The target was the Tol-pal system-associated acyl-CoA thioesterase from Pseudomonadota.

Target sequence: MSGAEARSQAFAIELRVYYEDTDAAGVVYYANYLRFMERARNEWLRARVGGPHELASKAHVLFAVRSVDVRFQAPARLDDVLRVTADPISIRGASLAFRQGCWRGTECVCAGEVGVVCVDARTFAPRRLPRELMQVLAEASAP

Starting nanobody, numbered sequentially along the chain: EVQLVESGGGLVQAGGSLRLSCVASGIGASVDDMAWYRQPPGNERDWVATILTINTFYADSVKGRFTVSRDNAKNTLYLQMNSLEPEDTATYYCWDVHDVIWGQGTLVTVSS

Predicted starting complex, target first:
């Protein structure tokens, strides 16, 4: 799939920018984009395997961020509505990588890749990804 | 194909120290996200430590005594083991989080 079409078809959430998200200059403080992206990843997981509380308490797993590579391309401001995407691009062993973006309409505000590792919720030892997740990219490439 | 080779094991007296190495080789090999496990004689593998790009974690039984580190230029993962106890006797394995591959192991024997 092309990059633009894949982005428009990727799993996404919508959120509105509020005062708490902005800095003194009236724009979203850059670290809050990472929080928006985290919400998108959590909702992606919820739709497939469960929310963070359910994963920790029933499956005894949580996801630790190992890497973030994001570019900030335009400011978002109070009352903007952002579409925050989460598109899995690598699912291997204990690791899962997402291509994520924040979009105001068709304008990309920020985009990048976030890598996470599945770990035991009690010990933080690496855990193999749940089977349901291991099959996601195979299902997406099926005819 | 990525390969992992552990080394540095041996016989050591209780209270002693030992440093294990794990060399990753092959196309695409890296030591960015790795773990150490150990298998005591007659038992299952137990997790020891994990090193990720930005985080390091240790099993409670080794906290304060063991330190994981890496040298990316040499594609080598290290486990520094201090204040060794007989209960630390095991074959030690490194593990690549991304490719789910194991090394061959290196035996550590701690004598009383």
């Amino acid at each position: 799939m092309s990059g633009a079409e894949a982005r428009s078809q990727a799993f996404a959430i919508e959120l509105r920018v509020y005062y708490e998200d902005t800095d003194a200059a009236g724009v979203v403080y850059y670290a809050n984009y990472l929080r928006f992206m985290e919400r998108a990843r959590n909702e992606w997981l919820r739709a497939r395997v469960g929310g963070p509380h359910e994963l920790a308490s029933k499956a005894h797993v949580l996801f630790a961020v190992r890497s973030v590579d994001v570019r900030f391309q335009a400011p978002a401001r109070l009352d903007d509505v952002l579409r925050v995407t989460a598109d899995p691009i690598s699912i291997r062993g204990a690791s899962l990588a997402f291509r994520q973006g924040c979009w105001r309409g068709t304008e990309c505000v920020c985009a990048g890749e976030v890598g996470v590792v599945c770990v035991d919720a009690r010990t933080f030892a690496p855990r193999r990804l749940p089977r349901e997740l291991m099959q996601v990219l195979a299902e997406a490439s099926a005819p | 194909e990525v390969q992992l080779v552990e080394s540095g094991g041996g016989l050591v007296q209780a209270g002693g120290s030992l440093r294990l190495s794990c060399v990753a080789s092959g196309i695409g090999a890296s030591v960015d996200d790795m773990a150490w496990y150990r298998q005591p004689p007659g038992n299952e593998r137990d997790w020891v430590a994990t090193i990720l790009t930005i985080n390091t974690f240790y099993a409670d039984s080794v906290k304060g005594r063991f330190t994981v580190s890496r040298d990316n230029a040499k594609n080598t993962l290290y486990l520094q083991m201090n204040s060794l106890e007989p209960e630390d006797t095991a074959t030690y394995y490194c593990w690549d989080v991304h490719d789910v591959i194991w090394g061959q192991g290196t035996l550590v024997t701690v004598s009383s």

All structures and binding outcomes described here were computational predictions, not measurements.

## Variant 1

T53D/F57P/H98E underperformed the starting nanobody in silico. The mutations added acidic side chains to CDR2 and CDR3 and replaced a CDR2 aromatic ring with proline. Neither design could be placed reliably on the target, so no contact explained the difference, and the starting design remained the incumbent.

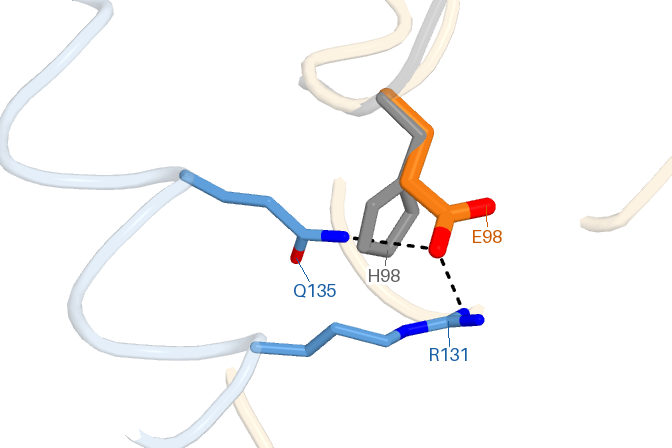
H98E near target Arg131 and Gln135, with the old binder superimposed on the new pose (old side chain gray, new orange, target residues blue). Each close-up shows one of several predicted models, with close polar atoms joined by dashes; only those that persist from model to model count as bonds in the text.

## Variant 2

Predicted affinity was essentially unchanged by D33S/F57L/V100L. Removing a CDR1 charge and placing leucines in CDR2 and CDR3 left the binding mode unresolved, and the incumbent was kept.

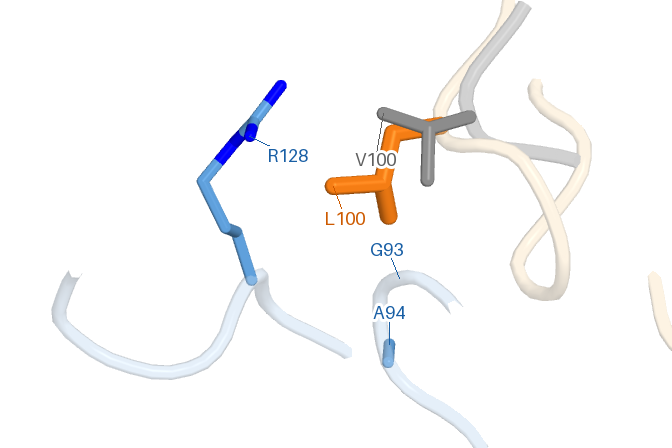
V100L beside target Gly93, Ala94 and Arg128.

## Variant 3

D33E/T53L/I54L was predicted to weaken binding and was discarded. It lengthened a CDR1 acid and made CDR2 more hydrophobic, but yielded no dependable interface to interpret.

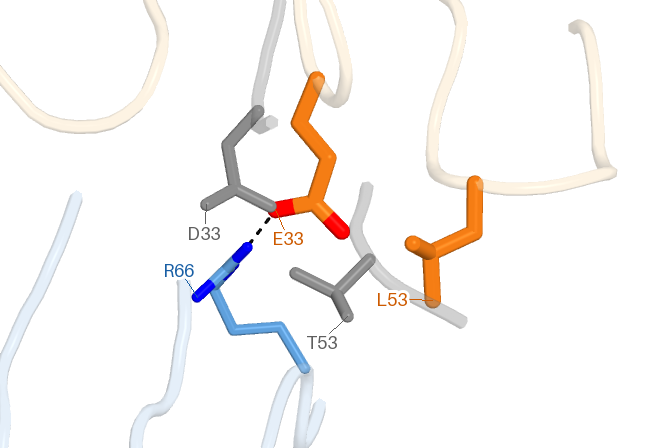
D33E and T53L with target Arg66.

## Variant 4

With I54E/V97L/V100Q, predicted affinity was lower than for the incumbent. Two hydrophobic loop residues became polar and binder Val97 gained a methylene group. The orientation on the target stayed uncertain, leaving the cause unknown.

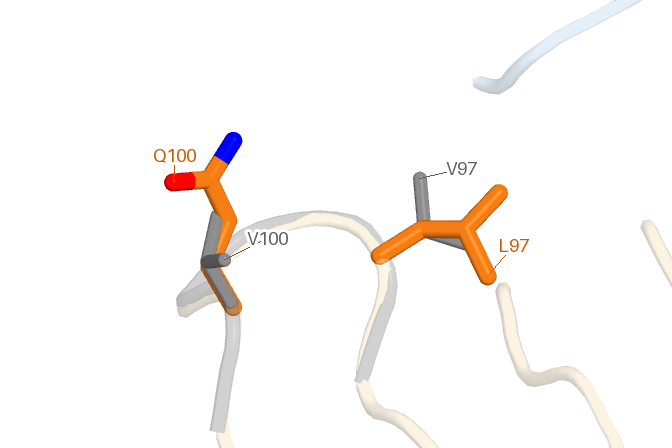
V97L and V100Q, with the old binder overlaid on the new pose.

## Variant 5

F57Y/V97W/H98V was expected to reduce affinity and was not retained. Adding a hydroxyl to the CDR2 ring, and a bulky indole and a valine to CDR3, produced no well-defined complex.

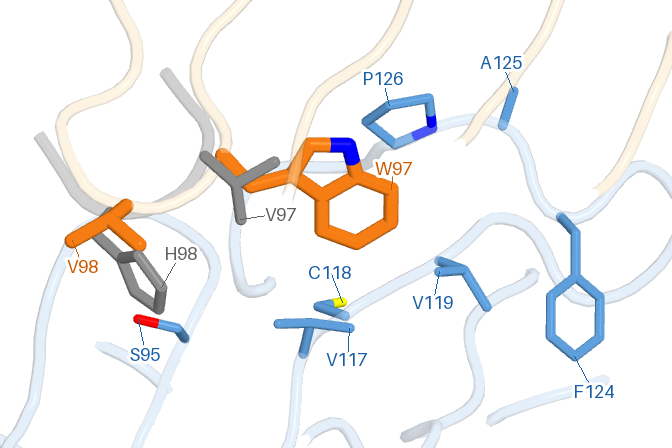
V97W and H98V among target residues including Ser95, Val117, Phe124 and Pro126.

## Variant 6

T53P/I54L performed about as well as the incumbent in silico. Contacts could nevertheless be assigned: in CDR2, Pro53 rested against target Arg66, and Leu54 against target Val65. Nonpolar side chains could evidently lie along this target strand, but they brought no clear advantage and were not carried forward.

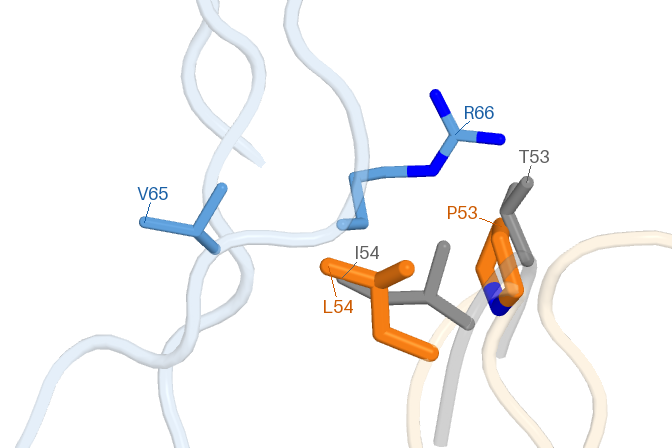
T53P and I54L with target Val65 and Arg66.

## Variant 7

Predicted affinity fell with A35P/I54V/F57L, and the incumbent stood. Proline removed a backbone hydrogen-bond donor in CDR1 while two CDR2 side chains shrank, but without a trustworthy pose the loss could not be traced.

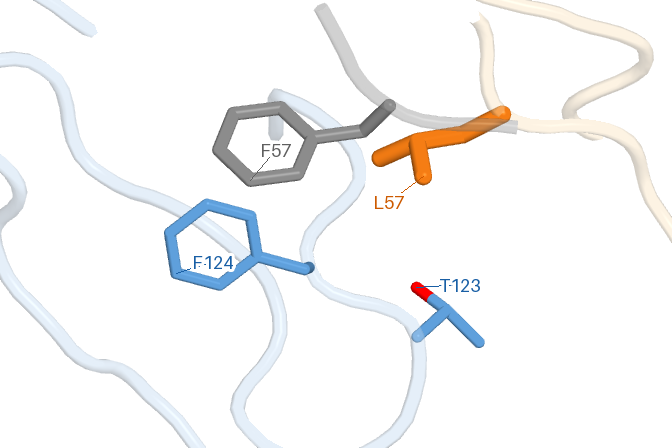
F57L near target Thr123 and Phe124.

## Variant 8

The incumbent outperformed D33V/A35L/I54V in silico. This variant made CDR1 more hydrophobic and shortened Ile54 in CDR2; its placement was too uncertain to offer an explanation.

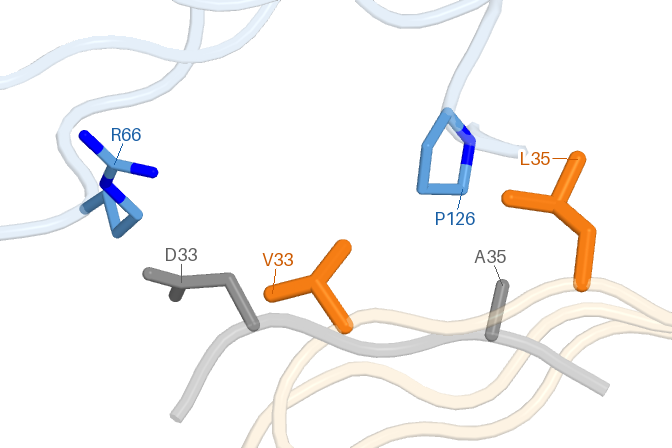
D33V and A35L alongside target Arg66 and Pro126.

## Variant 9

Weaker binding was predicted for T50S/L52Q/V100S, which was set aside. Each mutation reduced the nonpolar character of CDR2 or CDR3, although no reliable contacts linked that change to the result.

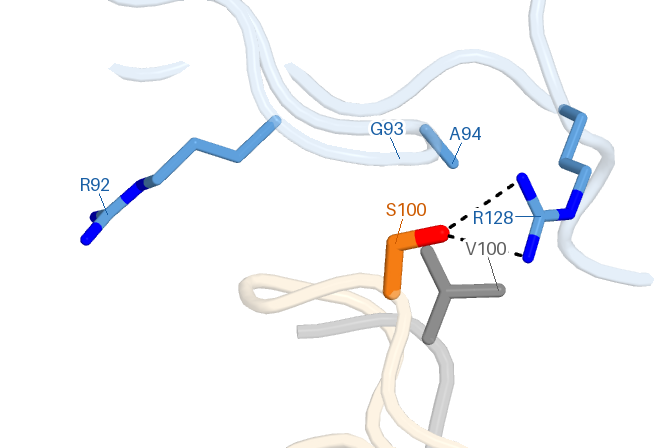
V100S with target Arg92, Gly93, Ala94 and Arg128.

## Variant 10

L52V/F57W/D99W was predicted to strengthen binding and became the incumbent. Unlike the starting design, it adopted a defined position on the target. In CDR2, Val52 lay against target Arg66 and Val117, and Trp57 met target Phe124; in CDR3, Trp99 packed against target Arg92.

An indole offers a broad face to either an aromatic ring or an arginine, so the tryptophans may have anchored the nanobody on these two target loops while the compact valine fitted against the strands. Because the mutations arrived together, none could be credited alone.

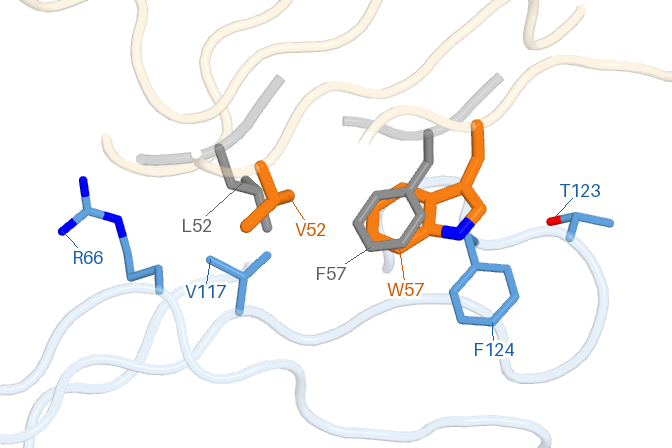
L52V and F57W with target Arg66, Val117, Thr123 and Phe124.

## Variant 11

Predicted affinity was far lower for D33E/W95Y/V100Q than for the new incumbent. Binder Asp33 had formed a salt bridge with target Arg66, Trp95 had covered target Ala94 and Pro126, and Val100 had contacted target Gly93 and Arg128. The variant no longer docked convincingly. A longer acid or a smaller aromatic ring may have fitted poorly, but the three effects were inseparable.

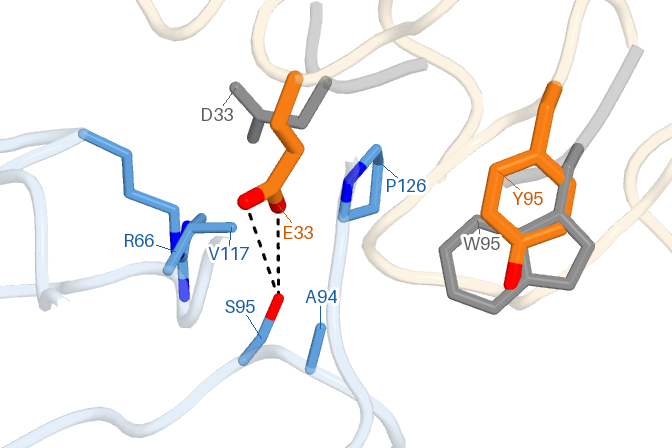
D33E and W95Y with target Arg66, Ala94, Ser95, Val117 and Pro126.

## Variant 12

T53R/W95E/V97M underperformed severely in silico and was rejected. In the incumbent, Thr53 touched target Arg66, while Trp95 and Val97 together covered target Ala94, Val117 and Pro126. Binder Val97 also shared a backbone hydrogen bond with target Ala94. No dependable pose survived, plausibly because Glu95 brought a charge to a nonpolar patch, although the other mutations may have contributed.

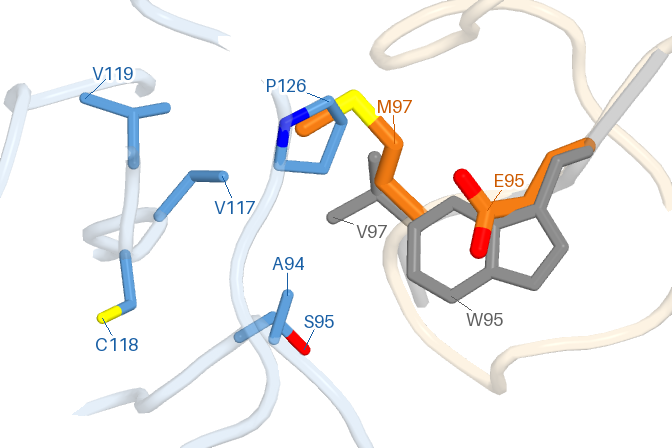
V97M and W95E near target Ala94, Val117 and Pro126, with the variant superimposed on the earlier design's pose.

## Variant 13

D32E/D33F/V100T was expected to reduce affinity sharply. Both CDR1 aspartates had formed salt bridges with target Arg66, and binder Val100 had lain against target Gly93 and Arg128. The binding mode became indeterminate, perhaps because a phenyl ring was too bulky at binder position 33. The incumbent was retained.

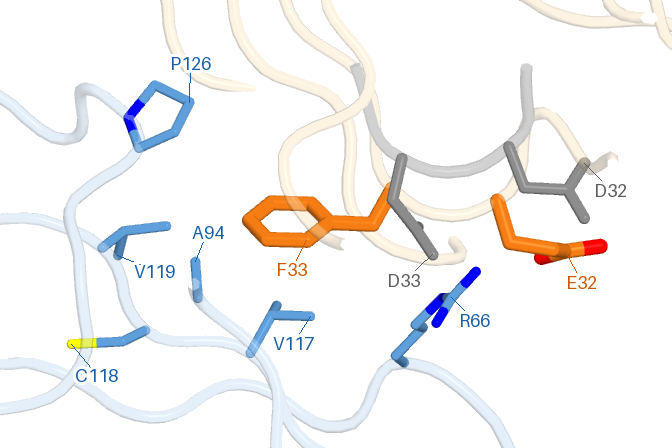
D33F and D32E amid target residues including Arg66, Ala94, Val117 and Pro126.

## Variant 14

Much weaker binding was predicted for D33S/T53R, which was not adopted. Both original binder residues had contacted target Arg66, Asp33 through a salt bridge, and the variant lacked a credible pose. Removing an acid while adding a base near that arginine may have been electrostatically unfavorable in this sequence background.

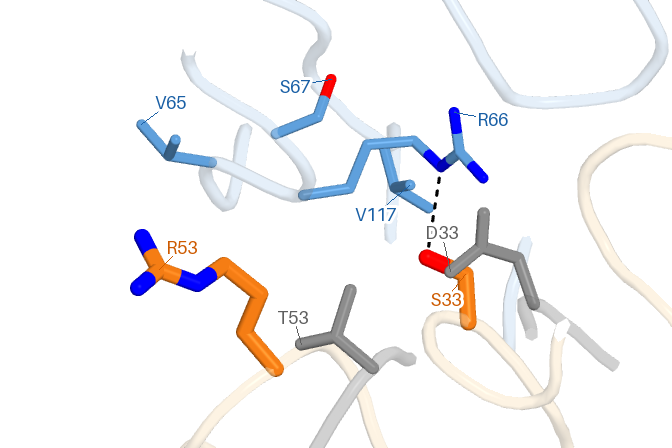
D33S and T53R with target Val65, Arg66, Ser67 and Val117.

## Variant 15

D33S/V100E outperformed the incumbent in silico and replaced it. Binder Ser33 formed a hydrogen bond to target Arg66 in place of the salt bridge, and packed against both Arg66 and Val117. Where binder Val100 had offered only packing, Glu100 formed a salt bridge with target Arg128 and a hydrogen bond to the backbone of target Gly93.

Elsewhere, binder Ser30 gained a hydrogen bond to target Arg66 and Val52 reached target Ala64, while target Ala94 lost its packing with binder Trp95 and its backbone hydrogen bond with binder Val97. The new charge pair may have outweighed these losses, though neither mutation was tested alone.

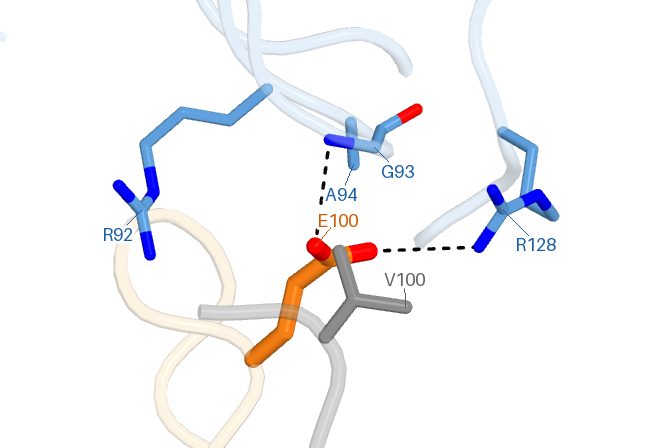
V100E beside target Arg92, Gly93, Ala94 and Arg128.

## Variant 16

D32S/T53R/V97I was expected to enhance affinity and was carried forward. Binder Ser32 only grazed target Arg66, giving up the salt bridge made by Asp32. Binder Arg53 kept the threonine's packing against that arginine and added a hydrogen bond to the backbone of target Val65. Ile97, like the valine it replaced, contacted target Val117 and Pro126, possibly filling the space more fully. Binder His98 gained packing against target Arg92, whereas Thr50 lost its contact with target Pro126.

This design contained both mutations of variant 14, so their effect apparently depended on the surrounding sequence. The contacts did not establish which accompanying mutation made the difference.

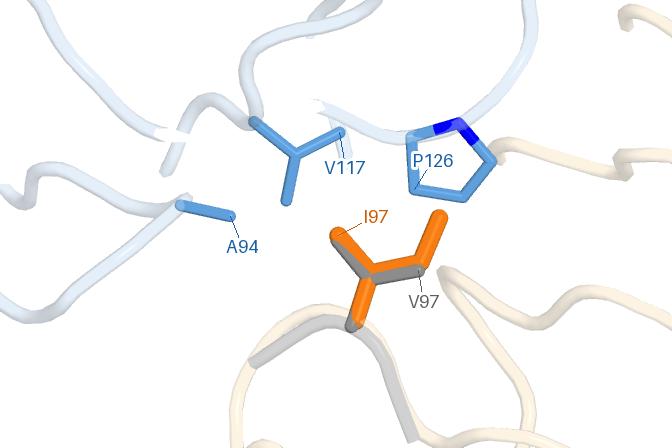
V97I with target Ala94, Val117 and Pro126.

## The resulting design and the target's preferences

Variant 16 was the best design overall, with far higher predicted affinity than the starting nanobody and a confidently modelled interface. It carried D32S/D33S/L52V/T53R/F57W/V97I/D99W/V100E.

Final sequence: EVQLVESGGGLVQAGGSLRLSCVASGIGASVSSMAWYRQPPGNERDWVATIVRINTWYADSVKGRFTVSRDNAKNTLYLQMNSLEPEDTATYYCWDIHWEIWGQGTLVTVSS

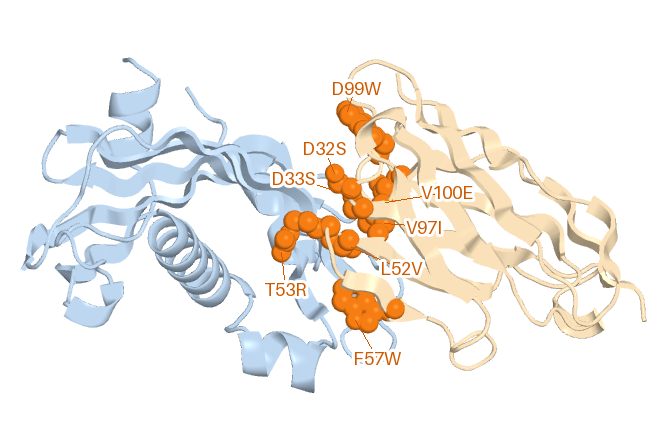
The final complex, with the target pale blue, the binder pale orange and side chains that differ from the start shown as orange spheres.

The predictions favored nonpolar coverage of target Val117 and Pro126, supplied by compact aliphatic side chains at binder positions 35, 52 and 97 and by Trp95. Aromatic residues engaged the neighboring loops: binder Trp57 and framework Trp47 met target Phe124, whose backbone hydrogen-bonded to binder Thr50, while binder Trp99 and His98 met target Arg92. His98 also hydrogen-bonded to target Ser95.

The other target arginines suited different partners. Arg128 paired with an acid at binder position 100, whereas Arg66 ultimately needed no salt bridge, being served by hydrogen bonds from binder Ser30 and Ser33 and by packing from residues including Val52 and Arg53.

The predictions disfavored combinations that replaced binder Trp95 with a smaller or charged residue, put glutamate or a hydrophobic side chain at position 33, or put a neutral polar residue at position 100. Since every variant carried several mutations, these preferences applied to the arrangement as a whole: a hydrophobic center, aromatic flanks, small polar groups beside target Arg66 and an acid facing target Arg128.